The target is a bacterial metal-sensitive transcriptional regulator: MNRGATAARDGFGPGAHAAGVDPGIKAANLKHLKRIEGQVRGIAAMIEEDRYCADIIQQCAAVQESLRSVAKNLYRNHLQHCAVRSMHDPGPERDRMIEELLELSNRLTR

The starting binder is: NIGIEILIEAMDIVFDAQRPIRKRRFRRFLDDEDDDDDDEADAIDRAIEDELMRSFQSALIIVLRA

The predicted pose of the binder on its target:
Amino acid sequence: MNRGATAARDGFGPGAHAAGVDPGIKAANLKHLKRIEGQVRGIAAMIEEDRYCADIIQQCAAVQESLRSVAKNLYRNHLQHCAVRSMHDPGPERDRMIEELLELSNRLTR
Amino acid sequence: NIGIEILIEAMDIVFDAQRPIRKRRFRRFLDDEDDDDDDEADAIDRAIEDELMRSFQSALIIVLRA
């Protein structure tokens, strides 16, 4: 029986699709990204207007901070999901979830 | 779950500790300033952030394996 290759394992690792994504959290993250799209379009307009380079770079930094906020929220939600799951599914999958969360935390500091 | 709440709180503390480091670094980049006080503040802030991150990661392992 191939039940060992469940959607939960497919939800971890590069190229995977998340299983059991909360539609409300997804909608909130997409709304936040929509606002960031507007910020990027604003930067493009500043460039077309030949605005001062330092002012444009400062707006780029603001977008970077906004993207970090999105990534933090995604990590927080993933951490909550993994924590709930590890309470119900001890074993090798739990260790893989822990290793992934550790790796992601290191990447988010960069 | 109280363990999960502690993890989320610790994560938020780490992320909050990172923001001043990025802001000072970006300000220094724009202003092209060399300041010994800023270098010392950066070293202190990075040491604190590193300690907080290690604590979060240790707690993560403990809580999820409990």

The site is almost entirely helical. Binder helix 1 runs along a largely polar stretch of the target, including Glu65, Arg68, Lys72 and Arg76, and reaches target Ile57, Gln58 and Ala61. Helix 2 meets a more hydrophobic surface around target Leu79, Ala83, Ile98, Leu101 and Leu102. All structures and binding outcomes here are predictions, untested by experiment. Each step makes substitutions in the parent sequence, the best binder so far, and is judged against it.

Step 1 makes L7V/L64E. Leu7 in helix 1 touches target Leu79, and Leu64 in helix 2 rests against target Ala83 and Ile98. The modelled interaction gets much weaker, and the parent stays. The variant cannot be placed reliably. A carboxylate among nonpolar groups is probably costly, though shortening residue 7 may also matter.

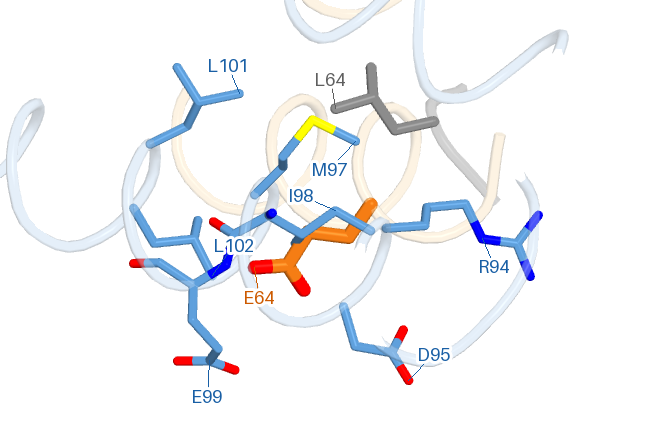
L64E overlaid on the parent's pose near target Ile98, Leu101 and Leu102, with the old side chain gray, the new one orange and target residues blue. In every panel, a dashed line is a polar contact in that particular model; the text follows the consensus of the predictions, so the two can differ.

Step 2 tries F29L/I61V. Phe29 has no lasting contact, while Ile61 touches target Leu102. Predicted binding is essentially unchanged, so neither substitution is kept. Val61 still reaches Leu102, suggesting that the extra carbon of isoleucine adds little.

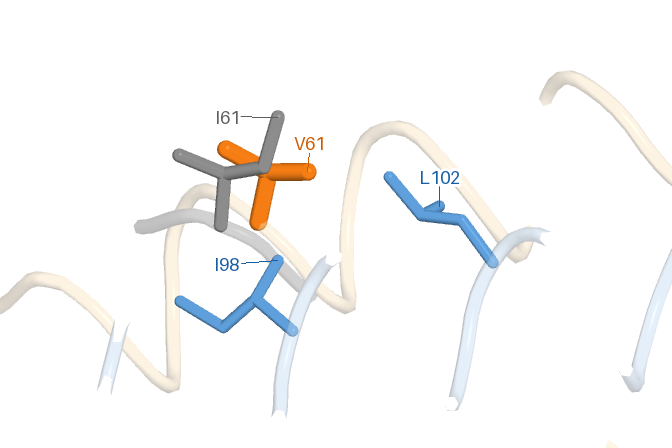
I61V beside target Ile98 and Leu102.

Step 3 makes D50E/L64F in helix 2. Asp50 has no steady partner, and Leu64 meets target Ala83 and Ile98. The modelled interaction gets stronger, and this variant becomes the parent sequence. Phe64 keeps those contacts and adds target Leu79, Cys82, Ser86 and Leu101. Glu50 stays clear of the target, so the likely explanation is that the ring fills a pocket leucine only partly occupies, although the substitutions are not tested separately.

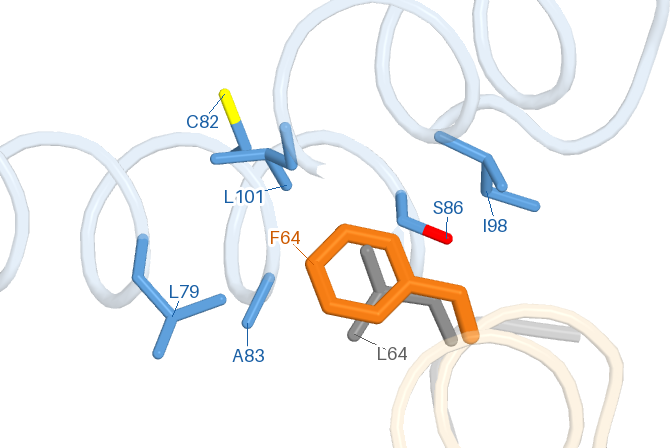
L64F among target Leu79, Cys82, Ala83, Ser86, Ile98 and Leu101.

Step 4 introduces R22I/F26Q in helix 1. Arg22 forms a salt bridge with target Glu65 and lies against the like-charged target Arg68, while Phe26 covers target Ile57, Gln58 and Ala61. The pair is predicted to destabilize the complex and is dropped. Ile22 retains only Arg68, and Gln26 only Ala61. Binder Arg19 takes over the bridge to Glu65, apparently without making up for the losses.

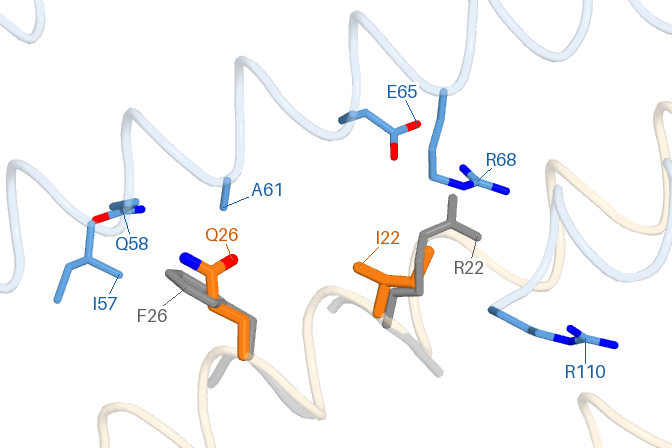
R22I/F26Q with target Ile57, Gln58, Ala61, Glu65 and Arg68.

Step 5 makes L60V/F64R. Leu60 touches target Ile98 and Leu101, beside the pocket that holds Phe64. The modelled interaction is far weaker, and the variant is discarded. No dependable binding arrangement emerges. As in step 1, a charge at position 64 is a plausible cause, and valine may be too short at 60.

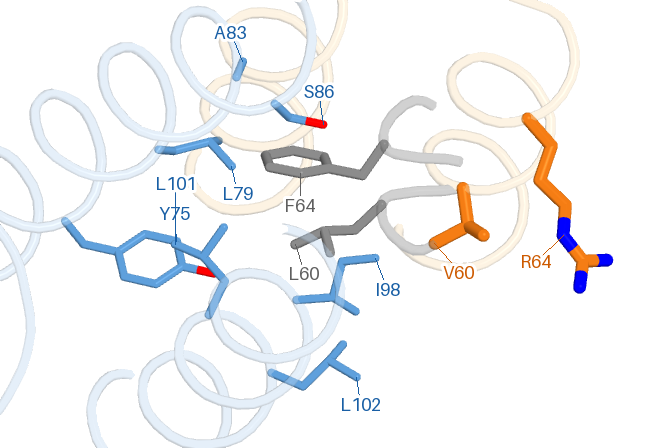
L60V/F64R overlaid on the parent's pose near target Leu79, Ala83, Ile98 and Leu101.

Step 6 combines F15Y/F26R/F64L. Phe15 lies against target Arg68 and Lys72, Phe26 covers the patch at target Ile57, and Phe64 occupies its pocket. Together they are predicted to destabilize the complex greatly, and the parent stands. Tyr15 adds a hydrogen bond to the backbone of target Ser69, but Arg26 loses its patch, Leu64 reaches only Ala83 and Ile98, and binder Arg22 disengages. Lost packing at both ends of the site probably outweighs the new bond.

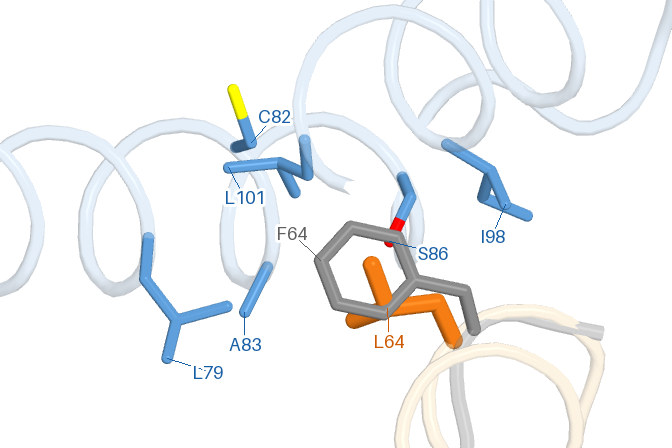
F64L among target Leu79, Cys82, Ala83, Ser86, Ile98 and Leu101.

Step 7 makes Q18R/F26I/E49R. Gln18 hydrogen-bonds to target Thr109, Glu49 grazes the same residue, and Phe26 covers its patch. The modelled interaction gets much weaker, so none is retained. Arg18 bonds to the Thr109 backbone but brings positive charge close to target Arg68. Ile26 and Arg49 make no steady contact, and binder Arg22 loses its salt bridge. Repulsion and lost packing may both contribute.

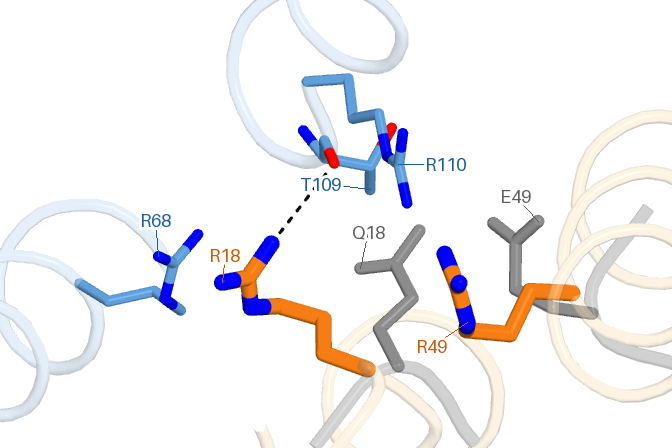
Q18R/E49R near target Arg68, Thr109 and Arg110.

Step 8 tries Q18N/R65W. Gln18 contacts target Thr109, while binder Arg65 pairs with target Asp95 and leans on target Ile98. A large predicted destabilization leaves the parent in place. Asn18 hydrogen-bonds to the Thr109 backbone but no longer lies against that residue. Trp65 meets target Arg94 and Ile98 but cannot form a salt bridge, and binder Asp12 loses its bridge to target Lys72. The added nonpolar surface seems a poor exchange.

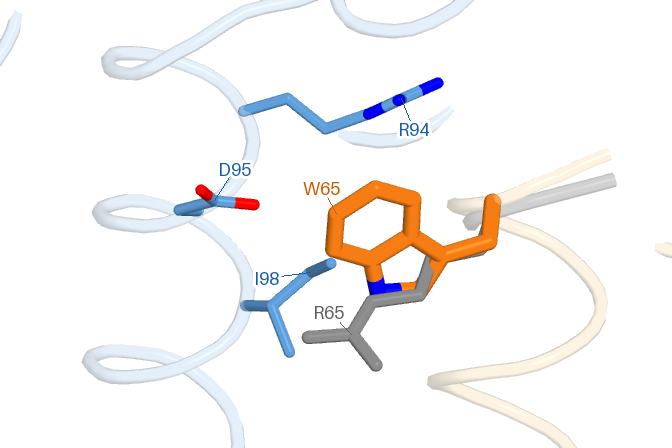
R65W beside target Arg94, Asp95 and Ile98.

Step 9 makes N1T/D12W/R22K. Terminal Asn1 only brushes target Met87, Asp12 bridges target Lys72 and Arg76, and Arg22 bridges target Glu65. The modelled interaction weakens sharply, and the variant is set aside. Thr1 changes little, Trp12 touches both basic residues without offsetting their charge, and Lys22, though positive, contacts only target Arg68. The missing salt bridges are the likely cost.

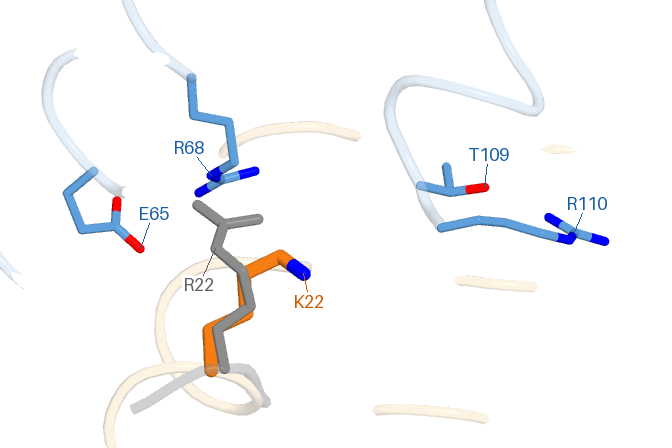
R22K near target Glu65 and Arg68.

Step 10 introduces R22E/F56I/R65K. The two arginines pair with target Glu65 and Asp95, respectively, and Phe56 in helix 2 rests on target Tyr75. This combination is predicted to destabilize the complex severely and is not kept. Its position on the target is too uncertain to assign contacts. Glu22 might repel Glu65, but either of the other substitutions could share the blame.

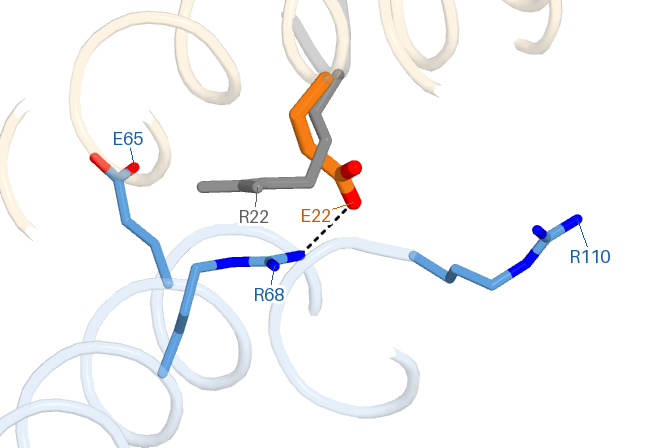
R22E near target Glu65, Arg68 and Arg110.

Step 11 makes F15Q/R22Q. Both original residues lie against target Arg68, with Phe15 also touching target Lys72 and Arg22 bridging target Glu65. The modelled interaction is much weaker, and the parent remains. Gln15 touches and hydrogen-bonds to Lys72, while Gln22 only skims Arg68. The amides apparently replace neither the salt bridge nor a ring laid against long basic side chains.

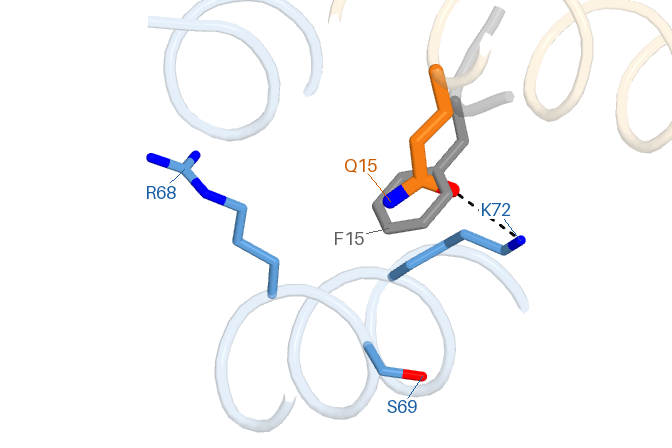
F15Q beside target Arg68, Ser69 and Lys72.

Step 12 tries L60W/R65L. Both Leu60 and binder Arg65 contact target Ile98; the first also touches target Leu101, and the second pairs with target Asp95. The complex is predicted to be far less stable, so both substitutions are dropped. The variant finds no reliable placement. Tryptophan may be too bulky at position 60, and leucine cannot pair with Asp95.

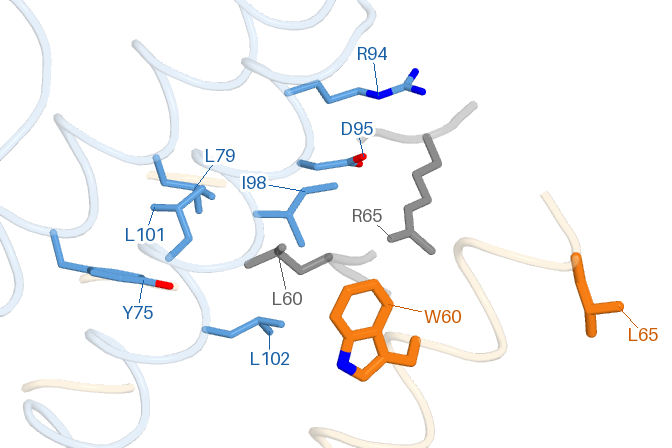
L60W/R65L overlaid on the parent's pose near target Asp95, Ile98, Leu101 and Leu102.

Step 13 combines Q18W/R22Q/F29I. Gln18 hydrogen-bonds to target Thr109, Arg22 bridges target Glu65, and Phe29 grazes target Ile57. The modelled interaction gets weaker, and the parent is retained. Trp18 lies against target Arg68 and Thr109 without the hydrogen bond, Gln22 loses the bridge, and Ile29 has no steady contact. As in step 4, binder Arg19 pairs with Glu65 instead, which may soften the loss.

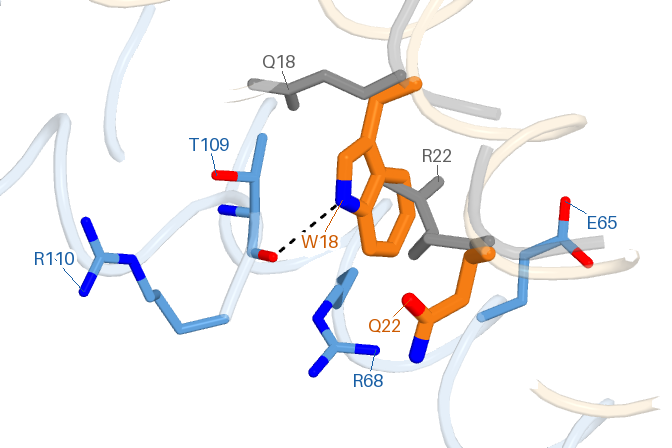
Q18W/R22Q with target Glu65, Arg68 and Thr109.

Step 14 makes D12N/L60I. Asp12 pairs with target Lys72 and Arg76, and Leu60 touches target Ile98 and Leu101. These are predicted to destabilize the complex strongly and are not carried forward. Asn12 offers only a hydrogen bond to Lys72, while Ile60 exchanges Ile98 for target Leu102. Asparagine is close to aspartate in shape, so lost charge is a likely cause, though this step cannot separate the two substitutions.

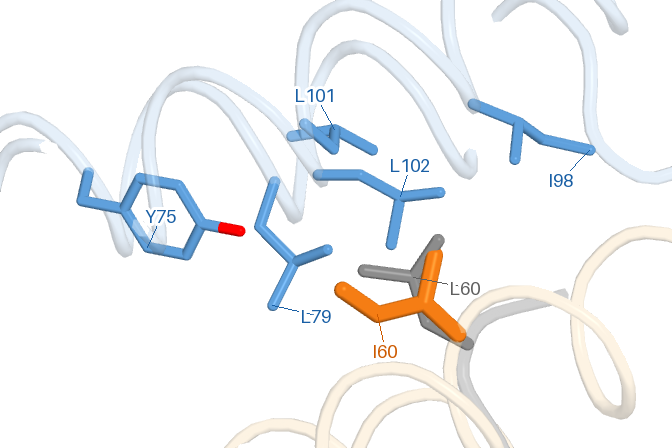
L60I near target Ile98, Leu101 and Leu102.

Step 15 tries N1F/F15M. Asn1 is marginally in contact with target Met87, and Phe15 spans target Arg68 and Lys72. The modelled interaction weakens, leaving the parent unchanged. Phe1 gains target Ala83, Val84 and Met87, but Met15 loses Arg68, and binder Met11 loses Lys72 and target Arg76. New contacts at a presumably mobile terminus may be worth less than those in mid-helix.

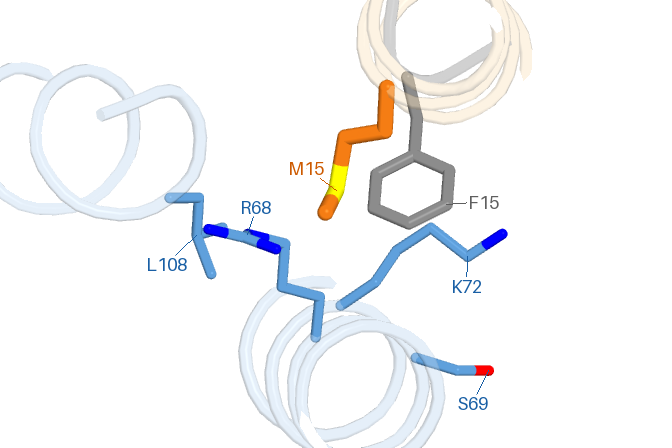
F15M near target Arg68, Lys72 and Leu108.

Step 16 makes I8E/R27Q/M53I. Ile8 touches target Arg76 and Gln80, Arg27 has no steady partner, and Met53 in helix 2 meets target Ser105 and Thr109. The set is predicted to stabilize the complex, and the variant becomes the parent sequence. Glu8 stays against Arg76, adding a salt bridge to it and a hydrogen bond to Gln80. Ile53 contacts Thr109 and target Arg110, binder Val14 gains Thr109, and Gln27 remains unengaged. Matching a carboxylate to polar neighbors is a plausible source of the gain, but the repacking near Thr109 could also contribute.

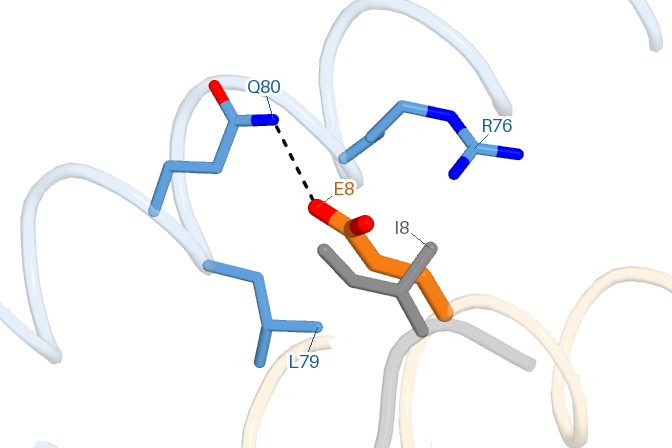
I8E beside target Arg76, Leu79 and Gln80.

Step 17 combines K23Q/F26L/L60I. Lys23 has no lasting contact, Phe26 covers target Ile57, Gln58 and Ala61, and Leu60 touches target Ile98, Leu101 and Leu102. The modelled interaction is about as strong as before, so the parent is kept. Leu26 retains only Gln58, Ile60 loses Ile98, and binder Glu8 loses its salt bridge, while binder Met11 and Phe15 gain contacts that may compensate. That L60I is tolerated here points toward D12N as the main problem in step 14, although the backgrounds differ.

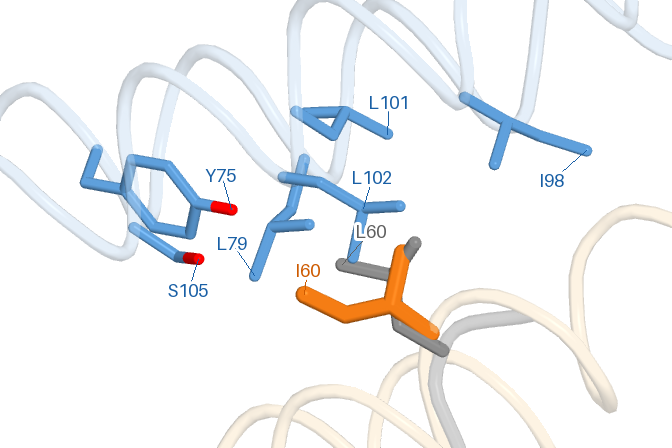
L60I with target Ile98, Leu101, Leu102 and Ser105.

Step 18 makes I4M/F56I. Ile4 touches target Ala83, and Phe56 lies against target Tyr75 and Ser105. The modelled interaction gets far weaker, and the variant is dropped. Met4 extends to target Leu79 and Gln80, but Ile56 loses Tyr75 and scarcely reaches Ser105. Binder Gln57 also loses its hydrogen bond to Ser105. The ring at 56 probably helps seat helix 2, which would also fit step 10.

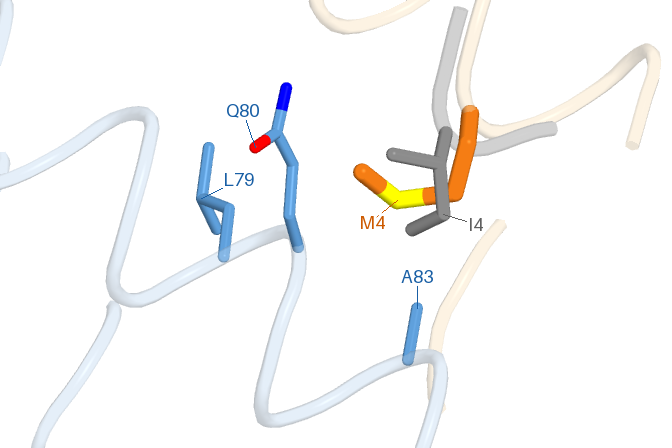
I4M beside target Leu79, Gln80 and Ala83.

Step 19 tries D39K/I61V. Asp39 makes no steady contact, and Ile61 touches target Leu102. Predicted stability hardly moves, and the parent stays. Lys39 finds no partner, and Val61 holds Leu102 as in step 2. Reversing a charge away from the interface appears to matter little here.

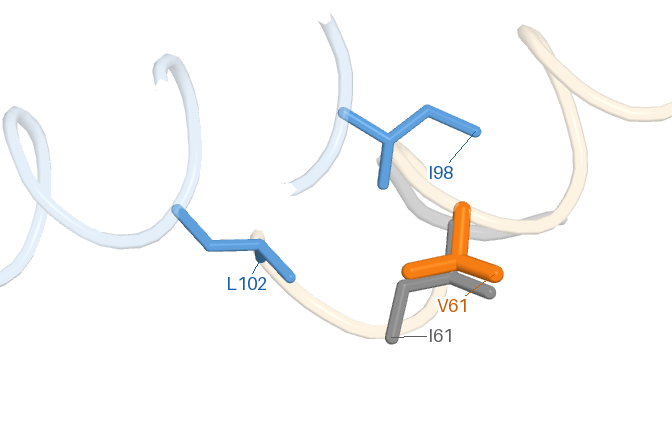
I61V next to target Ile98 and Leu102.

The best design is the one from step 16, carrying I8E/R27Q/D50E/M53I/L64F. Its interface is confidently modelled, and its predicted interaction is much stronger than that of the starting binder. Its sequence is: NIGIEILEEAMDIVFDAQRPIRKRRFQRFLDDEDDDDDDEADAIDRAIEEELIRSFQSALIIVFRA

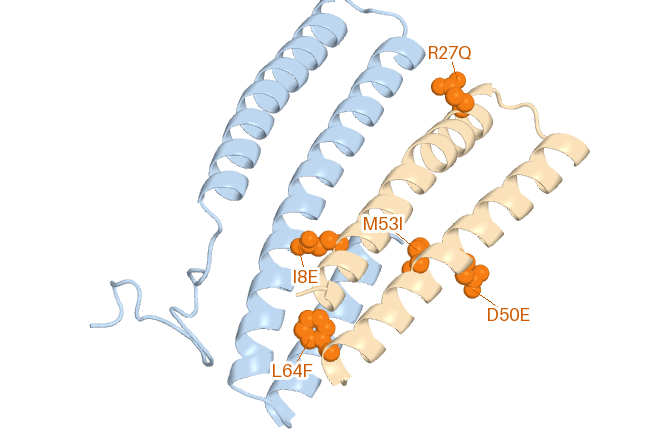
The final complex, with the target pale blue, the binder pale orange and the side chains that differ from the start as orange spheres.

Because the substitutions come in groups, the preferences at single positions are inferences. On binder helix 2, the predictions favor phenylalanine at 64 to fill the pocket around target Leu79, Ala83, Ile98 and Leu101, and at 56 to meet target Tyr75. Position 60 suits leucine or isoleucine, and 61 isoleucine or valine. Binder Gln57 supplies hydrogen bonds to target Ser105 and Asn106. Arginine is favored at binder position 65, although the final model shows it against target Ile98 without the earlier salt bridge.

On helix 1, the predictions favor complementary charges: Glu8 and Asp12 facing target Arg76 and Lys72, and Arg22 facing target Glu65. They also favor Phe15 against target Arg68 and Lys72, Gln18 bonding to target Thr109, and phenylalanine, or possibly leucine, at 26 near target Gln58. They argue against a charge at 64, a much smaller or larger residue at 60, loss of the ring at 15 or 56, added positive charge at 18, and replacement of Asp12 or Arg22, even by a close chemical relative.